# Substitutions in a Nanobody Against an Aquirufa Thioredoxin Family Protein

The target is a thioredoxin family protein from Aquirufa, possibly a single domain of it.

Target sequence: MKYLLIALLAISLTTTAQDEPAGVRFFEGTFRQAMAKAKKENKGIMFDAYTTWCGPCKVLKSKVFPNPELGAYINEHFVSIGVDMEAGEGPALANMYPLEGYPTVFFLDASGKVKKKVLGLPQGGAKELLAIAKSIK

Starting nanobody, numbered sequentially along the chain: QVKLQESGGGLVQPGESLTLSCAVSVRGLERSPDGWYRQAPGKQREMVASIDRSNKTVYLDSVKGRFTVSRDNTKNTVKLQMNSLKPEDTAIYYCNAWVFEGYGYERYWGQGTQVTVSS

Co-folded model of the target and the binder:
């Protein structure tokens, strides 16, 4: 009986260590819930405003956000939330955060005030986005 | 260089029809979706209709069945057919386009055209 418990714990640890994504971890929930979590944890918000017809938005998700160095910094300092601005709560958020283009990454404080806005796919990729995030107080 | 120019606004009676047209000038840049927004005095600008390059359309609930958006790629125009107009449709109507510019899509607006439906 004690060997069965040890084996289950060992399997869980091994799986977590090998399969855990290293990049930016996105909060699953509403924008208001993301703000509440950011306030509780004394973090900012990284708000990825996207739409499903936007190819560069998909590149941001597949080539930039998975970067481990970016993820380590962003996950420590920000609650990250992705919102399809044309579905769910997206249209209401678009009225509050008007868009000039896609993708747009907003860096907000916990109250939802814009600290930085990054328009388009960063040409320097994850390294550029990381430098921008580090410049925010 | 991207330019959008609306036309076809005016003063009409309730129940009448009006056709808005937007001439879209893009120099080989890919664009989709195109659409129409409106802004009544003291209100936020709201999406009325959009159409993508596959002719998939989206409408504001209050205009469904009355308004029809279409594209004419030969003339580079986007049109909004507005039937059964009501006083609450009174607004400035803006043409909008999303244009692909290398690293993302950028939104462009026309200057707007006034639609007034008498009460």
């Amino acid at each position: 009986m004690k060997y069965l418990l040890i084996a289950l714990l060992a399997i869980s640890l091994t799986t977590t260590a090998q399969d855990e994504p290293a990049g930016v971890r996105f909060f699953e929930g509403t924008f208001r819930q993301a703000m509440a979590k950011a306030k509780k944890e004394n973090k900012g918000i990284m708000f990825d405003a996207y739409t499903t017809w936007c190819g560069p938005c998909k590149v941001l998700k597949s080539k930039v956000f998975p970067n481990p160095e970016l993820g380590a910094y962003i996950n420590e300092h920000f609650v990250s939330i992705g919102v399809d601005m044309e579905a769910g709560e997206g249209p209401a958020l678009a009225n509050m955060y008007p868009l000039e283009g896609y993708p747009t990454v907003f860096f907000l404080d916990a109250s939802g005030k814009v600290k930085k806005k990054v328009l388009g796919l960063p040409q320097g990729g994850a390294k550029e986005l990381l430098a921008i995030a580090k410049s925010i107080k | 260089q991207v330019k959008l120019q609306e036309s076809g606004g005016g003063l009409v009676q309730p129940g009448e029809s009006l056709t808005l047209s937007c001439a879209v000038s893009v120099r080989g840049l890919e664009r989709s979706p195109d659409g129409w927004y409106r802004q009544a005095p003291g209100k936020q600008r709201e999406m009325v209709a959009s159409i993508d390059r596959s002719n998939k359309t989206v409408y504001l609930d209050s205009v469904k069945g009355r308004f029809t958006v279409s594209r004419d790629n030969t003339k580079n125009t986007v049109k909004l057919q507005m039937n059964s107009l009501k006083p609450e449709d009174t607004a400035i109507y803006y043409c909008n386009a999303w244009v692909f510019e290398g690293y993302g899509y950028e939104r462009y607006w026309g200057q707007g055209t006034q639609v007034t439906v008498s009460s």

All structures and binding outcomes here are computed predictions of interface quality, and no experiment stands behind them.

## 1. N55G/E106I

If N55G/E106I is introduced into the starting nanobody, the predicted verdict for binding is improvement. Binder position 55, in CDR2, has no lasting contact with the target as either asparagine or glycine. Position 106, in CDR3, changes more visibly: E106 only grazes target E100 and G101, whereas I106 lies against target L119. A plausible reason is that a greasy side chain suits leucine better than an acid does, particularly with the acidic E100 close by. The two substitutions arrive together, so the gain cannot be assigned to either alone. Both are carried forward in the new running best.

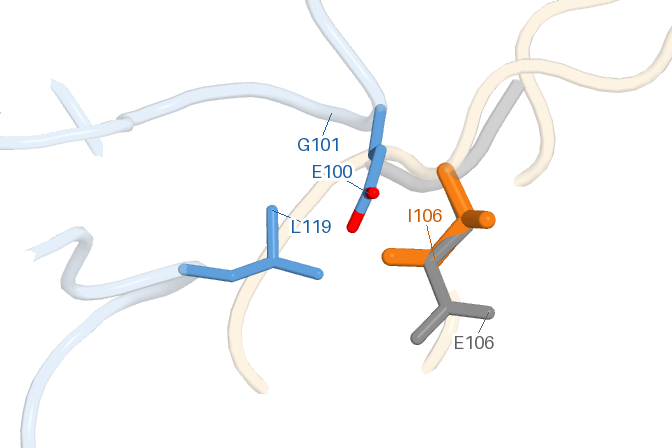
Close-up of E106I, with the old side chain in gray, the new one in orange, and target residues E100, G101 and L119 in blue. These views use one predicted model apiece and draw its polar contacts as dashes; the text follows the consensus of the predictions, so the two can differ.

## 2. P33A/W98F

According to the modelling, P33A/W98F appears to boost binding. Binder P33, in CDR1, rests against target W53, and the smaller A33 still does. In CDR3, W98 touches target W53, G101 and Y102, and F98 keeps all three. Other binder residues also move into contact: S32 with target W53, M47 with P91, and V58 with E86. In exchange, framework residue Q44 gives up its hydrogen bond and its packing with target N95. One inference is that the two smaller side chains let the binder settle closer around W53 without losing the aromatic character at position 98. The pair is not separated, and both substitutions join the running best.

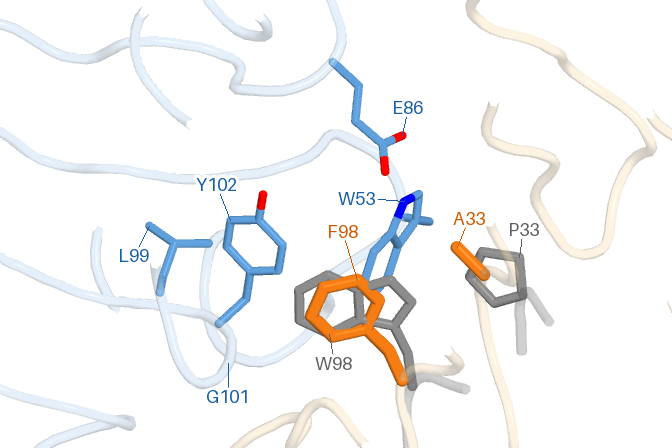
Close-up of W98F and P33A, with target residues W53, E86, L99, G101 and Y102 drawn.

## 3. G104A/Y105I/I106R

Against the running best, G104A/Y105I/I106R is predicted to leave the nanobody a better binder. All three positions are neighbours in CDR3. Binder G104 has only slight contact with target P56, Y102 and P103, while A104 packs against target L119. I105 repeats what Y105 did, touching target W53, C54 and P56 and keeping a backbone-to-backbone hydrogen bond with Y102. At 106, the isoleucine's contact with L119 gives way to a salt bridge between R106 and target E100. Binder F98 loses its contact with target G101. The opposite charges of R106 and E100 probably help, though the trio is not dissected and no member can claim the gain. All three substitutions are kept, and this design is the new running best.

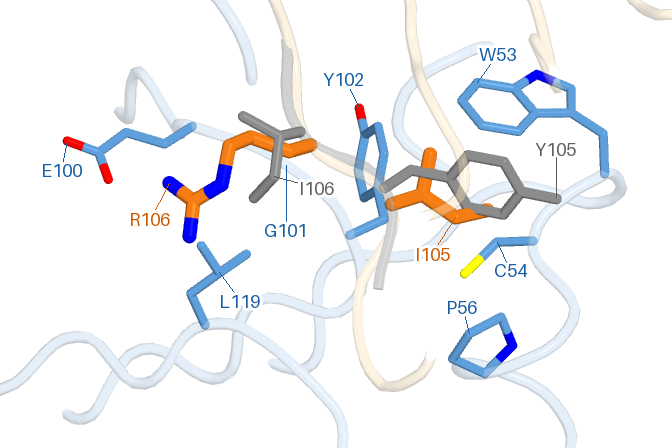
Close-up of Y105I and I106R, with target residues W53, C54, P56, E100, G101, Y102 and L119 drawn.

## 4. A33L/R106Y

Predicted affinity after A33L/R106Y stands far below that of the running best. In the running best, A33 of CDR1 lies against target W53, and R106 of CDR3 forms the salt bridge with target E100. With L33 and Y106 in place, the model no longer settles on a trustworthy arrangement, so the new contacts cannot be read. Tyrosine carries no positive charge to offer E100, which may contribute, but the bulkier L33 is an equally open suspect. The running best is unchanged.

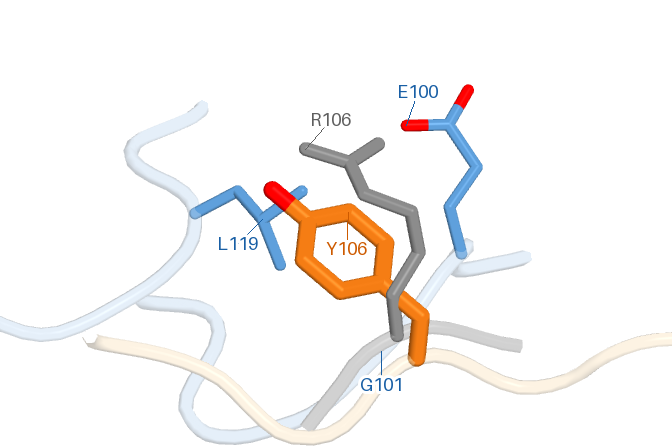
Close-up of R106Y, with target residues E100, G101 and L119 drawn.

## 5. F98M/I105V/R107G

If F98M/I105V/R107G is introduced, the predicted verdict for binding is impairment. All three positions are in CDR3. M98 keeps the contacts F98 makes with target W53 and Y102. V105 still touches W53 and P56 and holds the backbone hydrogen bond with Y102, but loses C54. The side chain of R107 hydrogen-bonds to the backbone of target L99; G107 loses that bond and retains only the backbone-to-backbone one with E100. Glycine has no side chain with which to reach L99, a likely part of the cost, although the shorter V105 may add to it. None of the three is carried forward.

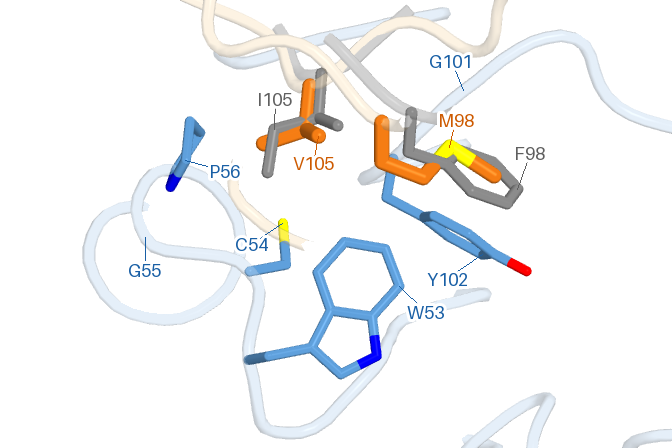
Close-up of I105V and F98M, with target residues W53, C54, G55, P56, G101 and Y102 drawn.

## 6. S32G/Y103S

In the modelling, S32G/Y103S appears to compromise binding severely. Binder S32, in CDR1, packs against target W53, and G32 scarcely meets it. In CDR3, Y103 touches target L121 and Q123 and shares a backbone-to-backbone hydrogen bond with L121; S103 keeps both links to L121 but loses Q123. Further away, binder S50 drops its hydrogen bond to target E86 and F100 leaves P56, while F98 gains G101 and I105 gains side-chain contact with Y102. Both new residues are smaller, so the simplest inference is that too little side chain remains to cover the target. The pair stays unresolved, and the running best stands.

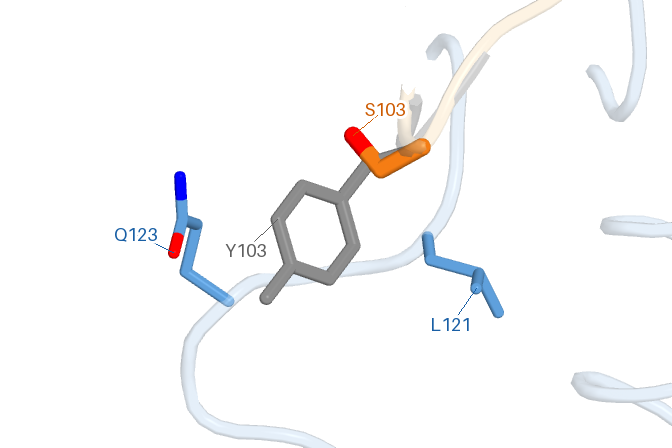
Close-up of Y103S, with target residues L121 and Q123 drawn.

## 7. I105F/R107Q

Against the running best, I105F/R107Q is predicted to leave the nanobody a poorer binder. F105 keeps the contacts of I105 with target W53 and P56, along with the backbone hydrogen bond to Y102, but loses C54. Q107 reproduces both hydrogen bonds of R107: side chain to the backbone of target L99, and backbone to backbone with E100. The flat aromatic ring may fit the surface around C54 less well than isoleucine does. That is a small difference on which to hang the result, and the contacts explain it only in part. Neither substitution is kept.

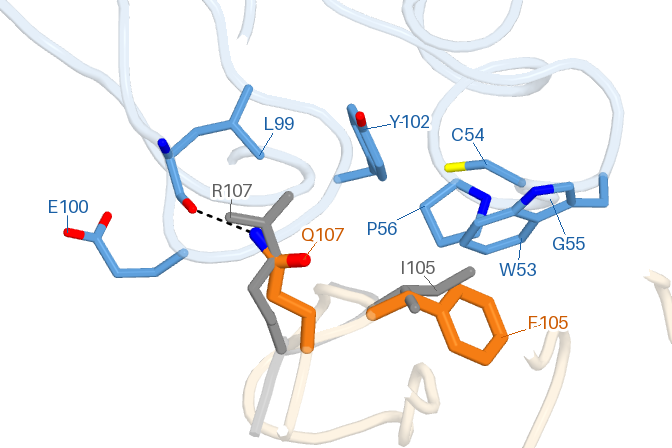
Close-up of I105F and R107Q, with target residues W53, C54, G55, P56, L99, E100 and Y102 drawn.

## 8. A33K/F98I/R106K

Predicted affinity after A33K/F98I/R106K stands far below that of the running best. K33 has only marginal contact with target W53, where A33 packed well. I98 keeps W53 but loses Y102, and K106 lies against target E100 without the salt bridge that R106 makes. The whole binder also sits differently. S32 and D52 come away from W53, and S50 loses its hydrogen bond to E86, while R107 gains contact with W53 and a salt bridge with E86. A long, charged lysine is probably a poor replacement for a small alanine facing tryptophan. With three substitutions and a displaced binder, however, the blame cannot be divided. The running best remains as it was.

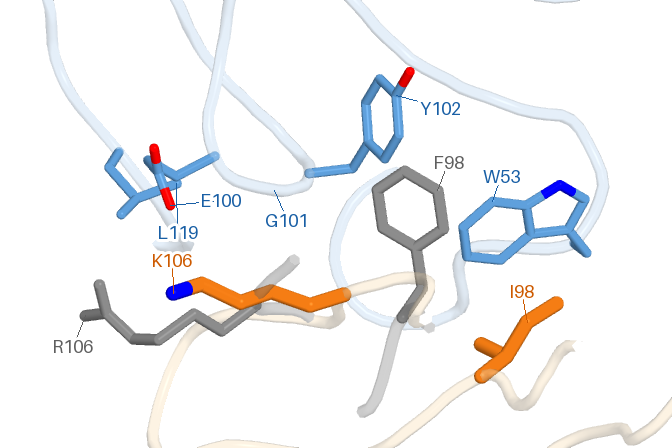
Close-up of R106K and F98I, with target residues W53, E100, G101, Y102 and L119 drawn.

## 9. F98Y/I105L/R106T

If F98Y/I105L/R106T is introduced, the predicted verdict for binding is impairment. Y98 keeps the contacts of F98 with target W53 and Y102. L105 likewise keeps W53, C54, P56 and the backbone hydrogen bond with Y102. The visible change is at 106, where the salt bridge from R106 to target E100 is replaced by slight contact between T106 and E100 and G101. Threonine is uncharged and cannot restore that pairing, which may matter here, but the trio does not show whether this loss is enough to account for the outcome. The running best carries on unaltered.

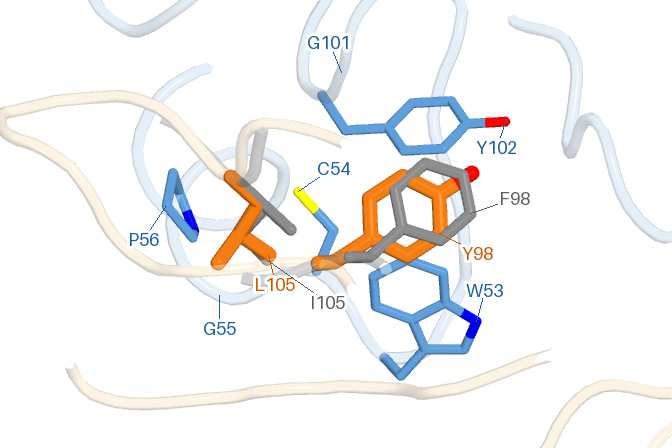
Close-up of I105L and F98Y, with target residues W53, C54, G55, P56, G101 and Y102 drawn.

## 10. D52S/Y103E/A104G

In the modelling, D52S/Y103E/A104G appears to compromise binding. In CDR2, S52 rests against target W53 just as D52 does. In CDR3, E103 keeps the backbone hydrogen bond and the packing with target L121 but loses Q123. A104 covers target L119; G104 does not, and only skims P56, Y102 and G120. One gain appears, a hydrogen bond from the side chain of binder S32 to the backbone of W53. Glycine offers no side chain to shield the greasy L119, a reasonable partial explanation, with Y103E as another candidate. All three substitutions are dropped.

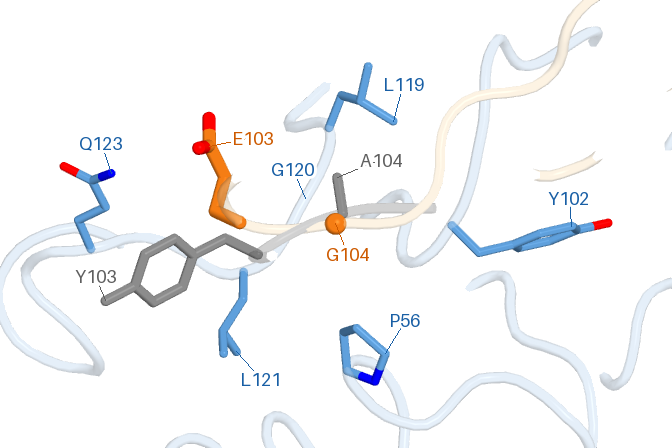
Close-up of Y103E and A104G, with target residues P56, Y102, L119, G120, L121 and Q123 drawn.

## 11. A104I/I105G

Against the running best, A104I/I105G is predicted to leave the nanobody a far poorer binder. Before the change, A104 packs against target L119, and I105 touches W53, C54 and P56 while its backbone bonds to that of Y102. Afterwards the model offers no dependable placement, so the fate of these contacts is unknown. G105 lacks the side chain that met three target residues, which is likely to hurt, but the larger I104 cannot be excluded as a cause. The running best holds.

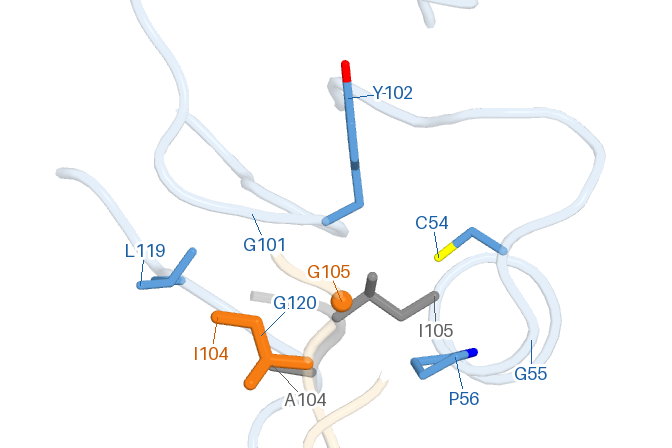
Close-up of I105G and A104I, with target residues C54, G55, P56, G101, Y102, L119 and G120 drawn.

## 12. Y103E/I105M

Predicted affinity after Y103E/I105M stands far below that of the running best. E103 again keeps its backbone hydrogen bond and packing with target L121 and loses Q123. M105 preserves every contact of I105: W53, C54, P56 and the backbone hydrogen bond with Y102. Exchanging a large aromatic residue for a charged acid at 103 may be unfavourable. Even so, the lost contact seems too modest for so large a predicted drop, and the contacts leave its size unexplained. Neither substitution is retained.

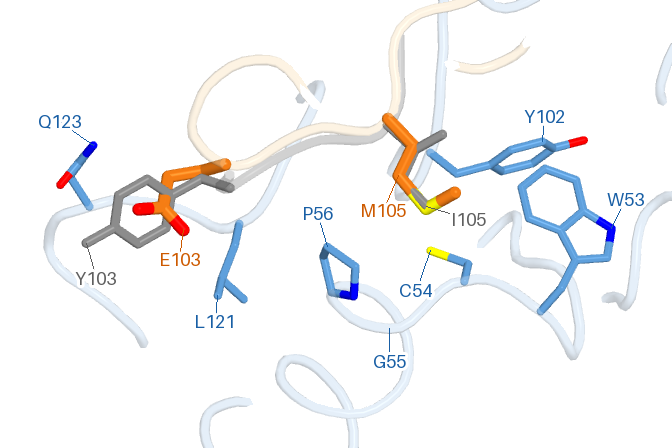
Close-up of I105M and Y103E, with target residues W53, C54, G55, P56, Y102, L121 and Q123 drawn.

## 13. A104G/R107Y

If A104G/R107Y is introduced, the predicted verdict for binding is severe impairment. A104 had packed against target L119, and R107 had bonded through its side chain to the backbone of L99 and through its own backbone to E100. With G104 and Y107, no reliable binding arrangement emerges, and the new contacts cannot be described. Tyrosine is bulky and uncharged, so it may be a poor stand-in for arginine. The pairing with G104 leaves this uncertain. The running best is untouched.

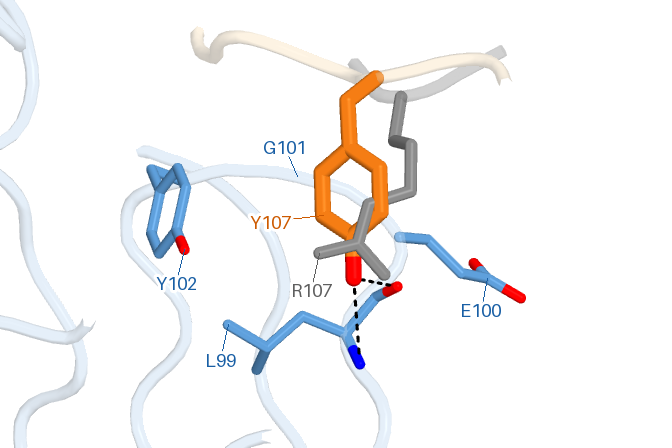
Close-up of R107Y, with target residues L99, E100, G101 and Y102 drawn.

## 14. S50A/G102Y

In the modelling, S50A/G102Y appears to compromise binding severely. Binder S50, in CDR2, hydrogen-bonds to target E86, while A50 has only faint contact with it. In CDR3, binder G102 lightly touches target P56, and the tyrosine that replaces it finds no lasting partner. Nearby, A104 loses its packing against L119. Alanine's side chain cannot form a hydrogen bond, which accounts for the loss at E86, though the bulk added at 102 may be just as costly. Both substitutions are set aside.

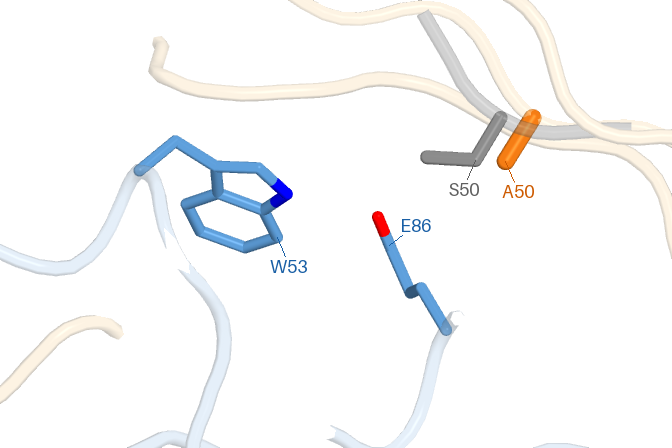
Close-up of S50A, with target residues W53 and E86 drawn.

## 15. I105L/R106P

Against the running best, I105L/R106P is predicted to leave binding about the same. L105 repeats all the contacts of I105, with target W53, C54 and P56 and the backbone of Y102. P106 gives up the salt bridge of R106 and merely brushes E100 and G101. A104 also loses L119, while F98 gains G101. Leucine and isoleucine are similar in size and greasiness, which probably makes the exchange at 105 mild. The contacts do not show what offsets the lost salt bridge, but in this pairing its absence carries no clear predicted penalty. With no gain to justify a change, the running best is kept.

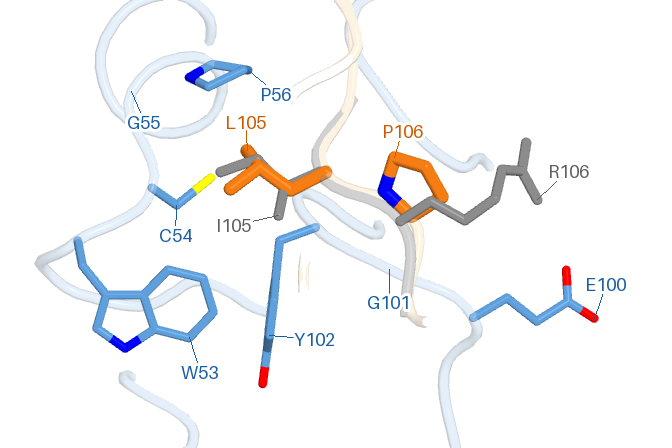
Close-up of I105L and R106P, with target residues W53, C54, G55, P56, E100, G101 and Y102 drawn.

## 16. S32D/G102L

Predicted affinity after S32D/G102L stands far below that of the running best. D32 has only weak contact with target W53, where S32 packed against it. L102 touches P56 no more than G102 does. Around them, D52 loses W53, F100 loses P56 and A104 loses L119. Adding bulk at 102 may disturb the loop's neighbouring contacts, though S32D could be responsible for part of the damage. Neither substitution is carried forward.

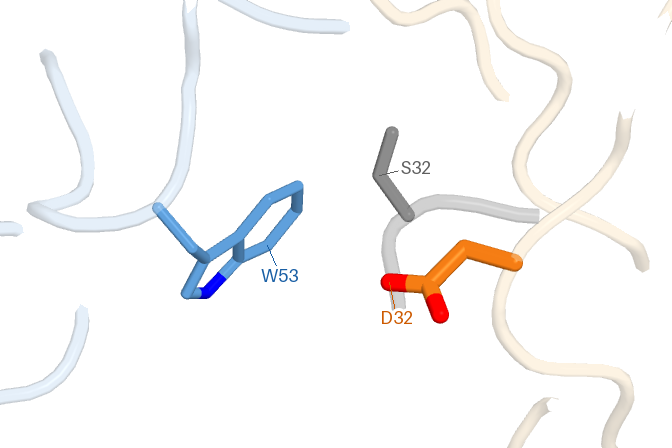
Close-up of S32D, with target residue W53 drawn.

## The best design

The best design overall is the one reached in round 3, with P33A, N55G, W98F, G104A, Y105I and E106R relative to the start. It is predicted to be a far better binder than the starting nanobody.

Final sequence: QVKLQESGGGLVQPGESLTLSCAVSVRGLERSADGWYRQAPGKQREMVASIDRSGKTVYLDSVKGRFTVSRDNTKNTVKLQMNSLKPEDTAIYYCNAFVFEGYAIRRYWGQGTQVTVSS

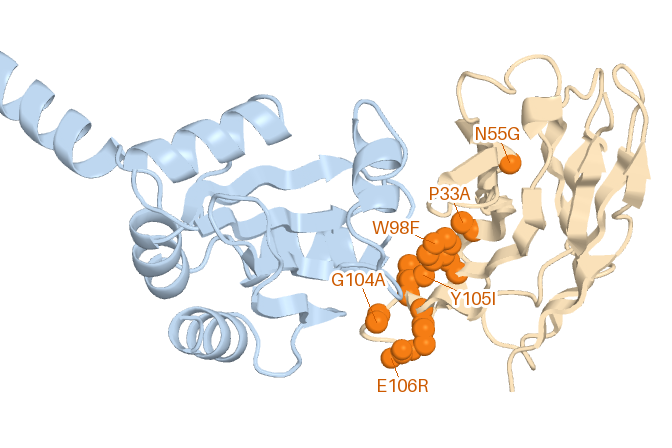
The whole final complex, with the target in pale blue, the binder in pale orange, and the side chains that differ from the start as orange spheres.

## What this target wants from a binder

The predictions favor a binder that surrounds target W53 and lays CDR3 along the loops and strand from C54 to P56 and from L99 to Q123. Most substitutions were tried in groups, so these preferences are tendencies rather than isolated effects.

Around W53, small residues serve best in CDR1: serine at 32 and alanine at 33. Glycine or aspartate at 32, and leucine or lysine at 33, appear only in rounds with large predicted losses. In CDR2, serine at 50 is worth keeping for its hydrogen bond to E86. Position 55 makes no lasting contact and accepts glycine.

In CDR3, phenylalanine is favored at 98, facing W53 and Y102; methionine, isoleucine and tyrosine there all come in losing groups, although tyrosine keeps the same contacts. Glycine at 102 should stay, since both larger residues accompany large losses. Tyrosine at 103 reaches L121 and Q123, and neither serine nor glutamate replaces it fully. Alanine at 104 suits L119, with glycine too small and isoleucine doubtful.

Position 105 calls for a medium-sized greasy side chain against W53, C54 and P56. Isoleucine is favored and leucine looks tolerable, while valine, phenylalanine, methionine and glycine all fall in losing groups. At 106, arginine pairs with the acidic E100, yet proline holds level in one pairing, so the salt bridge looks helpful rather than essential. An acid there is best avoided. Arginine at 107 is the safest choice beside L99 and E100: glycine loses a hydrogen bond, and even glutamine, which keeps both, belongs to a losing pair.